# Design review of an antibody Fv against a HicB-like antitoxin

The target was the HicB-like antitoxin of toxin-antitoxin system domain-containing protein from Bacillota.

Target sequence: MKKDCYVYPAIFTYEDDGISVEFPDLPGCLTCADTTEEAIKMAKEALGLHLYGIEEENETLPVASNIRDLSLEKNQIPILIDIEF

Starting Fv, numbered sequentially along each chain: VH: EVQLVQSGAEVKKPGASVKVSCKASGYTFTKYDIHWVRQAPGQGLEWIGGISLRAGVPKYRQKFQGRVTMTADTSTSTVYMELSSLRSEDTAVYYCARLALRLGYRKFMMALDVWGQGTLVTVSS VL: DVQVTQSPSSLSASVGDRVTITCRSSQSLLTSDGNNFLSWYLHKPGKAPQLLIYEASSRESGVPDRFSGSGSGTDFTLTISSLQPEDFATYYCMQGYYVHFTFGQGTKVEIK

Co-folded model of the target and the binder:
Amino acid sequence: MKKDCYVYPAIFTYEDDGISVEFPDLPGCLTCADTTEEAIKMAKEALGLHLYGIEEENETLPVASNIRDLSLEKNQIPILIDIEF
Amino acid sequence: EVQLVQSGAEVKKPGASVKVSCKASGYTFTKYDIHWVRQAPGQGLEWIGGISLRAGVPKYRQKFQGRVTMTADTSTSTVYMELSSLRSEDTAVYYCARLALRLGYRKFMMALDVWGQGTLVTVSS
Amino acid sequence: DVQVTQSPSSLSASVGDRVTITCRSSQSLLTSDGNNFLSWYLHKPGKAPQLLIYEASSRESGVPDRFSGSGSGTDFTLTISSLQPEDFATYYCMQGYYVHFTFGQGTKVEIK
């Protein structure tokens, strides 16, 4: 049965030229933006497309990492990203 | 200077388990993922799974789910892959490799950039 | 799993030849930001695989400029502009966009 809501931690990396977003549980799920607000919107879109593609391949979605256990650099902030189908 | 050094060759009987080690050096161990790839005789490269050292969470190809376990020891900068219920089809060279994930605005990299030397696992009666 | 298919499976060539290998993915590898998560590897018997190209077209440090990658979405190409004796090997593409990484079946480049 398809789950309605998914939550994965993202790592936002802040640099002089913008913000990069990655998901440690979904290595190919990447995006970027110029502001934190835009980065959150882009992260949700990227996550949704990525999970949809995984489900179309009939693959098991990865178990989300615990945000508290992430190893982060000084310029990185972990943010939980949720999506609903 | 970045290196991945694997444990030596193993000969096993069907039904046994094997545990291969991969010791990392020359970089900050917890910043990268380690993945495992094998090549059976006459076959191509086959991805087995990987472990995120940033989160300590493994992921396995479905084919290996239930038979493979990947773990890490941060105090020794070593990743282990254990494969159980061995079959003759598991005879292969097993490689560990580092997933390079370099991020910058519009400068993404994601590829297996550093590889271990390989570990031959032979499964025979 | 996402299928990644290489063509040809093998080829014979002479030193100095231009060699082209293609890789086709069953699903697009293009991100919303215009990145393609496809990489190319060189593999010789008895040695570890070696990264050649990442992001479809970016050459890894230390890789000779006779190697180039191109393509986007589902269709990708590795080109060796002038084949050298050390280039006889098996070449693999790999998709790294989805959770379960997938290699192509390989292309063996043999001396004619």

Every structure and every effect on binding described here was computed, not measured in an experiment.

## The light-chain loops and CDR-H2

Light-chain S32V, in CDR-L1, scored above the starting design and became the reference, the design on which further variants were built. The serine had only grazed target M42, whereas the valine settled against target M42, A46 and L49. Light-chain Y98 also gained contact with target H50. The helical patch around the valine is nonpolar, so a small branched hydrocarbon probably suited it better than a hydroxyl did.

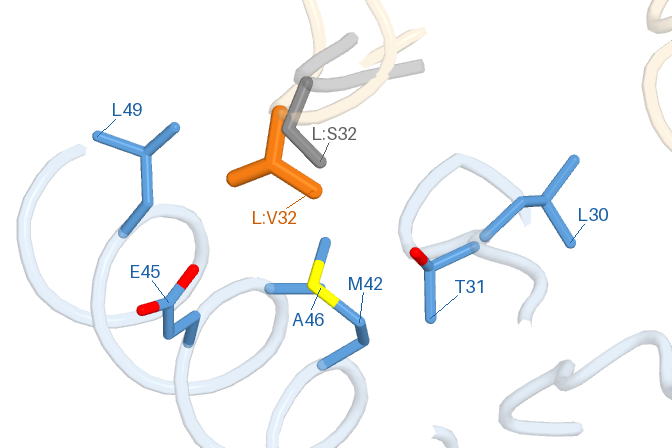
Light-chain S32V, with the old side chain in gray, the new one in orange and target residues, including M42, A46 and L49, in blue. Dashes in these pictures mark polar contacts in a single prediction; the text follows the consensus of the predictions, so the two can differ.

Heavy-chain S52T left predicted binding essentially unchanged and was not kept. In CDR-H2, the added methyl group turned a glancing contact with target P24 into closer packing, while heavy-chain R106 lost its salt bridge to target D34. The two changes may have offset each other, or neither may have mattered much.

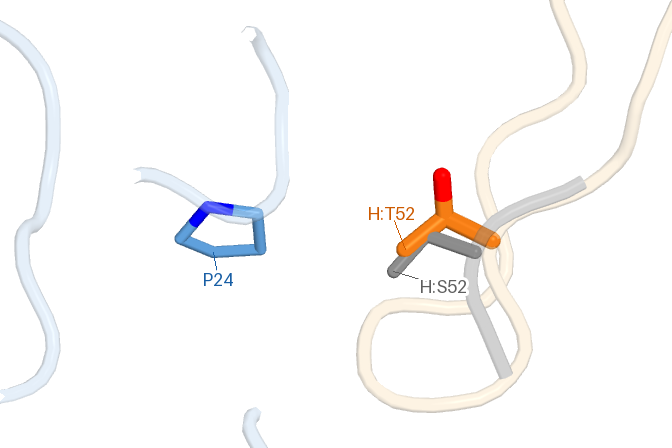
Heavy-chain S52T beside target P24.

With light-chain Y97D, computed binding went down, so the tyrosine stayed. This CDR-L3 residue had rested on target G28 and H50 and made a backbone hydrogen bond to the histidine. Aspartate scarcely reached either, and light-chain V32 lost target M42, although some contacts formed elsewhere. Exchanging a large, mostly nonpolar side chain for a short charged one was the likely cost.

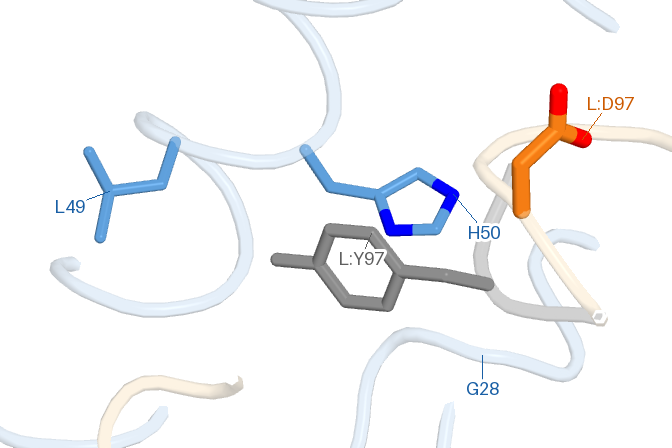
Light-chain Y97D with target G28, L49 and H50.

The heavy-chain R54K variant scored level with the reference and was set aside. Lysine reproduced both of the arginine's interactions, a salt bridge to target E22 and a backbone-to-backbone hydrogen bond with target S71, which suggests that either positive side chain could serve. Heavy-chain L99 left target P27 and heavy-chain R106 lost its salt bridge to target D34, with no evident penalty.

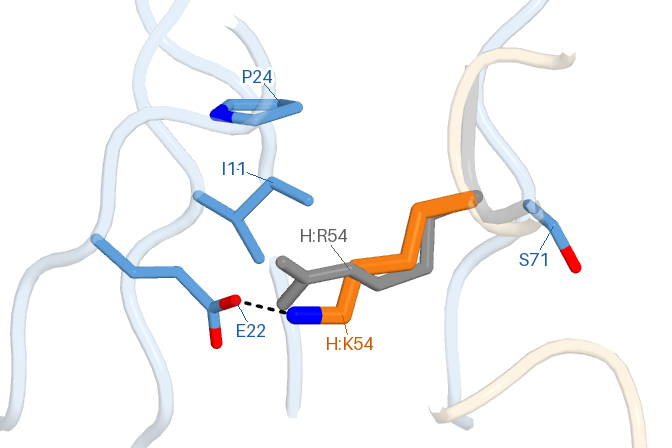
Heavy-chain R54K among target I11, E22, P24 and S71.

## CDR-L3 and CDR-H3

Light-chain H100P was predicted to stabilize the complex greatly, and it joined S32V in the reference. The local contacts did not explain this: histidine had made a hydrogen bond to target E59, and proline had no persistent partner.

The new contacts were in CDR-H3, where heavy-chain R102 formed a salt bridge to target E15 and lay against target T13 and S20, while heavy-chain L99, L103 and Y105 each gave up some packing. Proline restricts the backbone, so it may have favored a CDR-L3 shape that seated the Fv better as a whole.

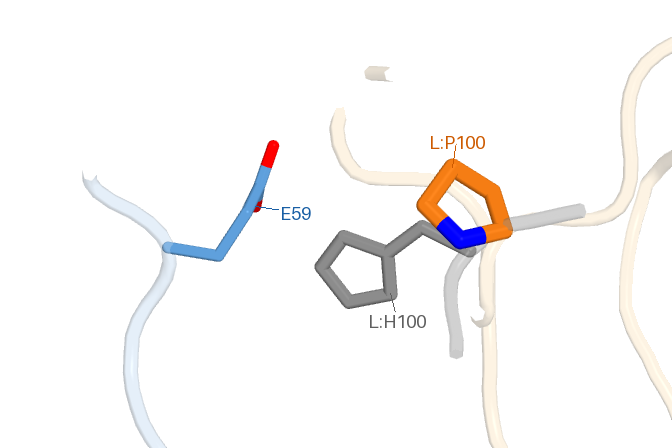
Light-chain H100P and target E59.

Light-chain Y97T scored below the new reference and was dropped. Like aspartate, threonine only brushed target G28 and H50 and lacked the backbone hydrogen bond to H50. Heavy-chain R102 also lost its hold on target T13, E15 and S20. Since threonine is neutral, charge alone could not account for both results, and a short polar side chain seemed to be the shared problem.

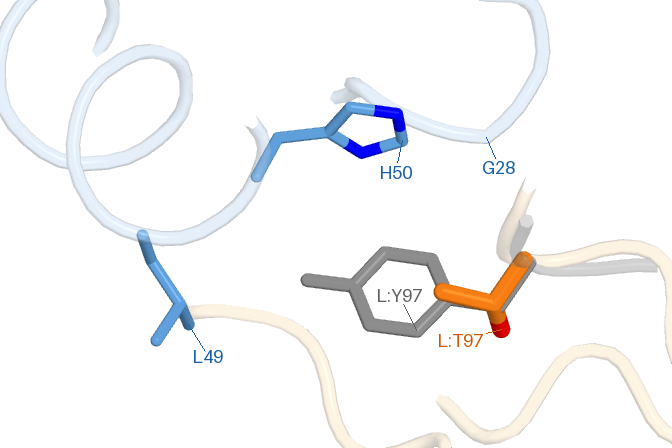
Light-chain Y97T shown with target G28, L49 and H50.

At the next position, light-chain Y98N weakened the modelled interaction and was not adopted. Tyrosine had covered target H50, G53 and I54 along a helix. Asparagine still met H50 and I54, and even added a hydrogen bond to H50, but no longer covered G53. Light-chain Q27 also let go of target E57, and light-chain Y97 of target G28. The new hydrogen bond apparently did not repay these losses.

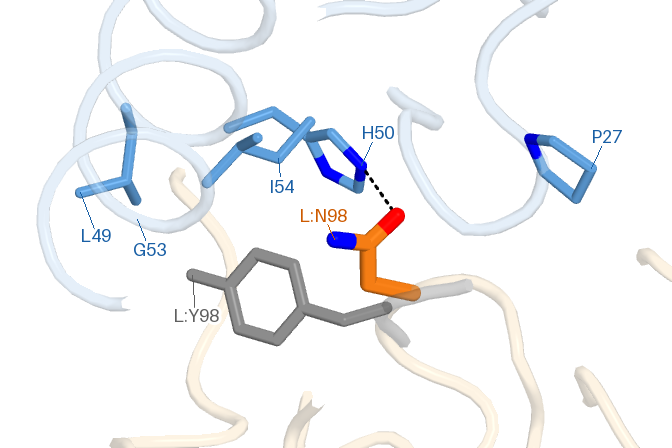
Light-chain Y98N with target residues including H50, G53 and I54.

Predicted binding improved with heavy-chain L101K, which was carried forward. Leucine at this CDR-H3 position had leaned on target L30. Lysine kept that contact and added a salt bridge to target E22, plausibly because it combines a hydrocarbon stem with a charged tip. Elsewhere, heavy-chain R54 gained a salt bridge to target E73, while the losses included the backbone hydrogen bond between light-chain Y97 and target H50.

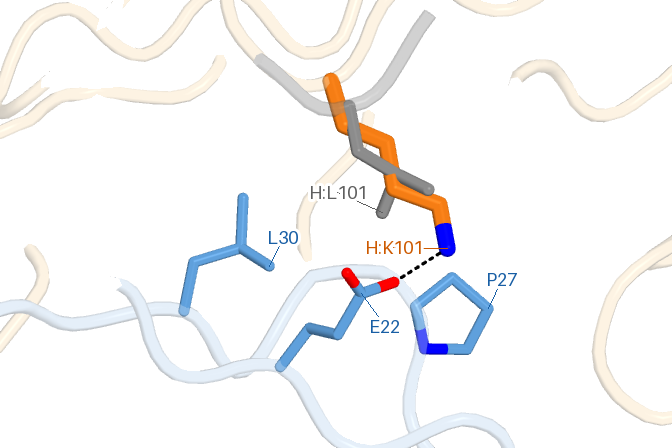
Heavy-chain L101K among target E22, P27 and L30.

Heavy-chain M110I was predicted to destabilize the complex, so methionine was retained. It had spanned target P27, G28 and L30, whereas isoleucine reached only G28 and L30. Light-chain Y97 recovered its backbone hydrogen bond to target H50, but that did not compensate. Both side chains are nonpolar, so the difference probably lay in methionine's greater length and flexibility.

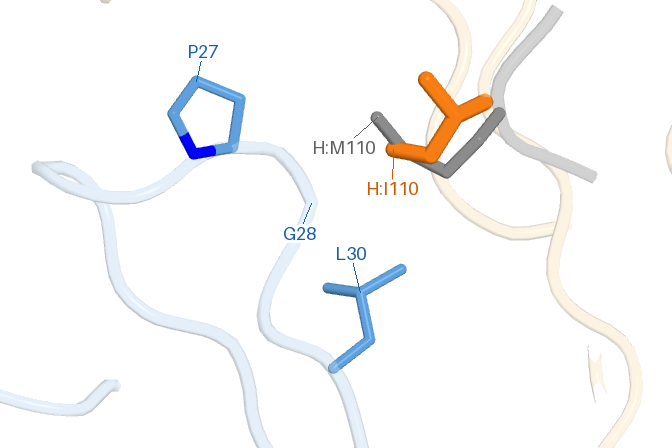
Heavy-chain M110I with target P27, G28 and L30.

## CDR-L1 at the target strand

Computed binding fell sharply with light-chain D33M, and the variant was rejected. Aspartate had sat against target T31 and made a hydrogen bond to it. Methionine touched both target T31 and C32, but without that bond. Next door, light-chain V32 lost its packing against target M42 and E45, suggesting that the longer side chain also disturbed the loop's fit to the helix.

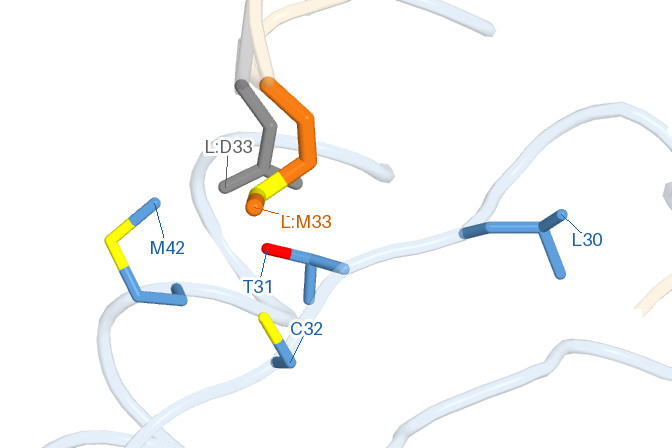
Light-chain D33M beside target L30, T31, C32 and M42.

Light-chain D33P scored below the reference and was discarded too. Proline stayed in contact with target T31, but its side chain cannot form a hydrogen bond. Light-chain V32 again lost target M42, though it kept target E45, which may explain why the penalty was smaller than with methionine.

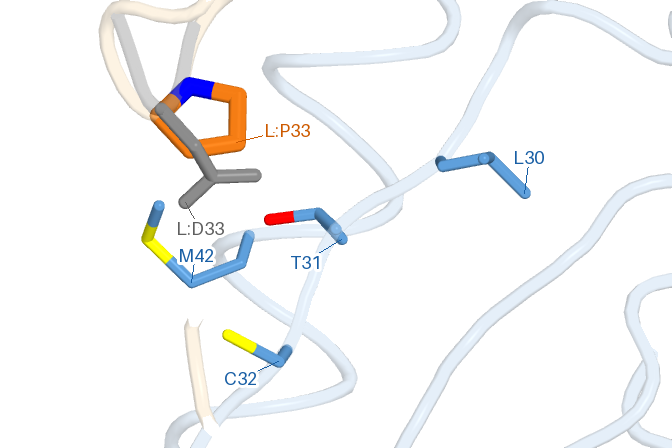
Light-chain D33P with target L30, T31, C32 and M42.

With light-chain D33F, the modelled interaction became much weaker, and aspartate remained. The ring lay against target L30 and T31, the hydrogen bond was absent, and light-chain V32 came away from target M42 and E45. All three replacements thus removed the same bond, and the two bulky ones cost the neighboring valine more. Each also restored a hydrogen bond from light-chain Q27 to target E57, which was not enough to make up the loss.

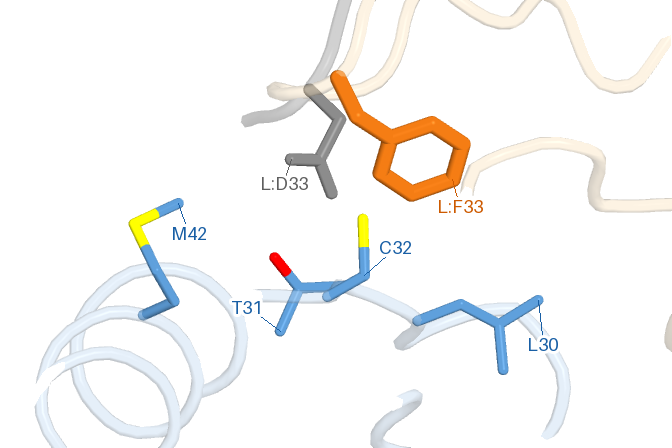
Light-chain D33F among target L30, T31, C32 and M42.

## CDR-H3 and CDR-H1 near the target glutamates

Heavy-chain R102L made no appreciable difference to predicted binding, and the reference stood. Arginine had formed a salt bridge to target E15 and a hydrogen bond to target S20, while leucine kept only the packing against S20. Those polar bonds may have been worth little once the cost of displacing water was paid. This also cast doubt on the salt bridge as the reason for the earlier gain from light-chain H100P.

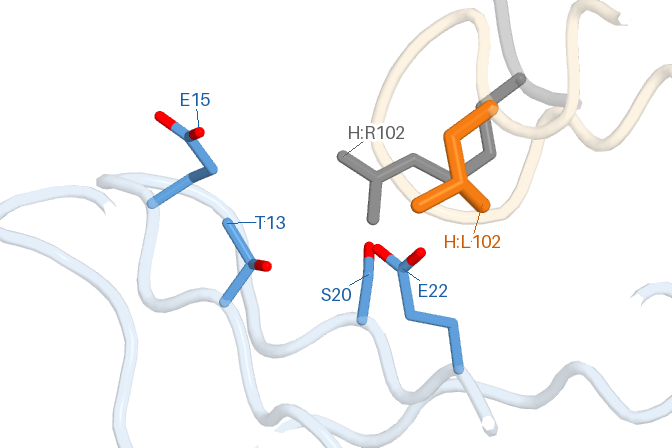
Heavy-chain R102L with target T13, E15, S20 and E22.

Heavy-chain T30H scored about the same as the reference and was not taken up. Threonine and histidine alike only skimmed target E73, and no other contacts changed. This CDR-H1 position appeared too peripheral for the exchange to matter.

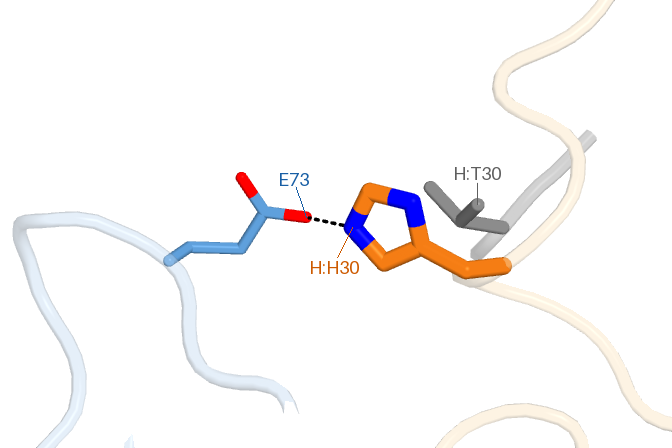
Heavy-chain T30H next to target E73.

## Around the target helix and the P27 loop

Computed binding went up with light-chain Y98I, which entered the reference. Isoleucine covered the same target residues as tyrosine: H50, G53 and I54. Taken with the asparagine result, this suggested a preference for nonpolar coverage with no need for a ring.

Shifts elsewhere may also have contributed. Light-chain V2 gained a backbone hydrogen bond to target E57. Heavy-chain K59 moved against target P27 and traded its salt bridge with target D25 for a hydrogen bond to that residue's backbone.

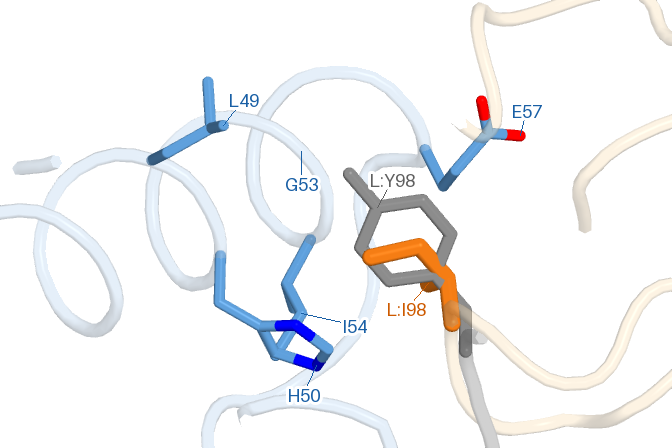
Light-chain Y98I with target L49, H50, G53, I54 and E57.

Predicted binding was about unchanged by light-chain Y97L, so tyrosine was kept. Leucine made only faint contact with target G28 and H50, just as aspartate and threonine had, so those contacts did not explain why it was tolerated. Its nonpolar bulk may have been sufficient. The comparison also differed, because the tyrosine in this reference no longer had a backbone hydrogen bond to lose.

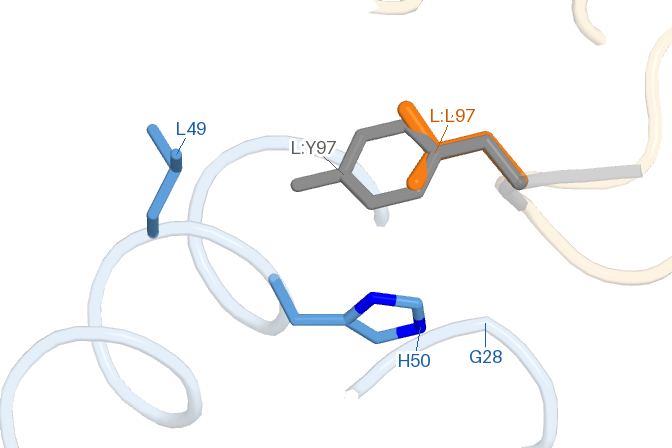
Light-chain Y97L beside target G28, L49 and H50.

The modelled interaction held steady with heavy-chain K59H, which was not carried forward. Histidine preserved the packing against target D25 and P27 but not the hydrogen bond to the D25 backbone. Heavy-chain K101 also slipped off target L30, and light-chain I98 off target H50. None of these lost contacts seemed essential in this setting.

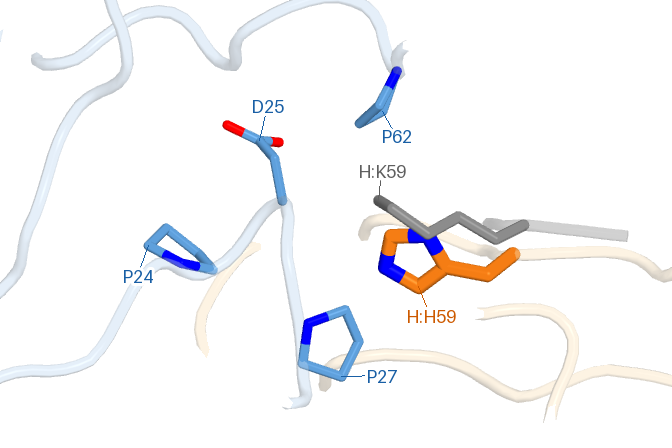
Heavy-chain K59H among target P24, D25, P27 and P62.

Light-chain T31L scored far below the reference and was rejected. The threonine had been in marginal contact with target L49, and leucine instead came just within reach of target G28 and L30. Light-chain F37 gained target G28, while light-chain V32 lost target L49. Such modest changes did not fully explain so large a drop, although the bigger side chain may have upset the shape of CDR-L1.

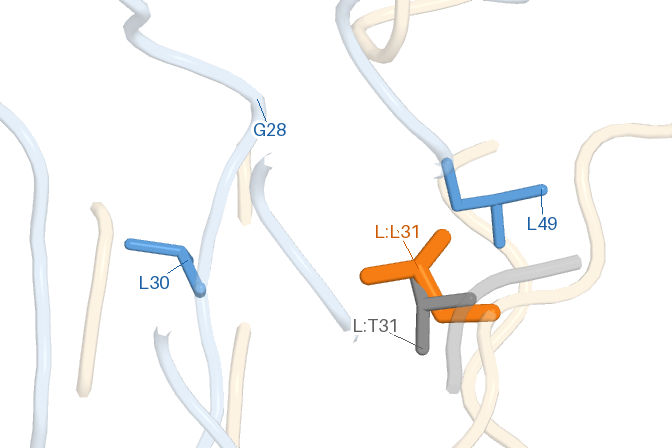
Light-chain T31L with target G28, L30 and L49.

## The whole interface

The best design combined light-chain S32V/Y98I/H100P with heavy-chain L101K. It scored far above the starting design, and its interface was predicted with confidence.

Final Fv: VH: EVQLVQSGAEVKKPGASVKVSCKASGYTFTKYDIHWVRQAPGQGLEWIGGISLRAGVPKYRQKFQGRVTMTADTSTSTVYMELSSLRSEDTAVYYCARLAKRLGYRKFMMALDVWGQGTLVTVSS VL: DVQVTQSPSSLSASVGDRVTITCRSSQSLLTVDGNNFLSWYLHKPGKAPQLLIYEASSRESGVPDRFSGSGSGTDFTLTISSLQPEDFATYYCMQGYIVPFTFGQGTKVEIK

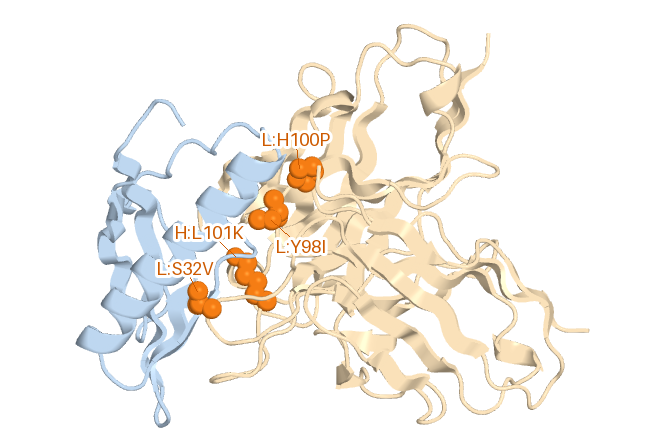
The whole final complex, with the target in pale blue, the binder in pale orange and the side chains that differ from the start as orange spheres.

On the target's helical face, the predictions favored branched nonpolar side chains: valine at light-chain 32 against target M42, A46 and L49, and isoleucine at light-chain 98 against target H50, G53 and I54. Light-chain 97 accepted tyrosine or leucine. Proline at light-chain 100 gave the largest predicted gain, possibly through loop shape.

Along the target's strands and P27 loop, they favored aspartate at light-chain 33 for its hydrogen bond to target T31, lysine at heavy-chain 101 to reach target E22, and flexible methionine at heavy-chain 110 across target P27, G28 and L30. Heavy-chain Y105 and F108 also covered this region, but were never varied. Heavy-chain 30, 52, 54, 59 and 102 each tolerated the one alternative tried, without benefit.

The choices to avoid, according to the predictions, were short polar residues at light-chain 97 and 98, isoleucine at heavy-chain 110, and loss of the aspartate at light-chain 33. The steepest computed penalties came from placing larger nonpolar side chains at light-chain 31 or 33, on either side of the valine that met the target helix.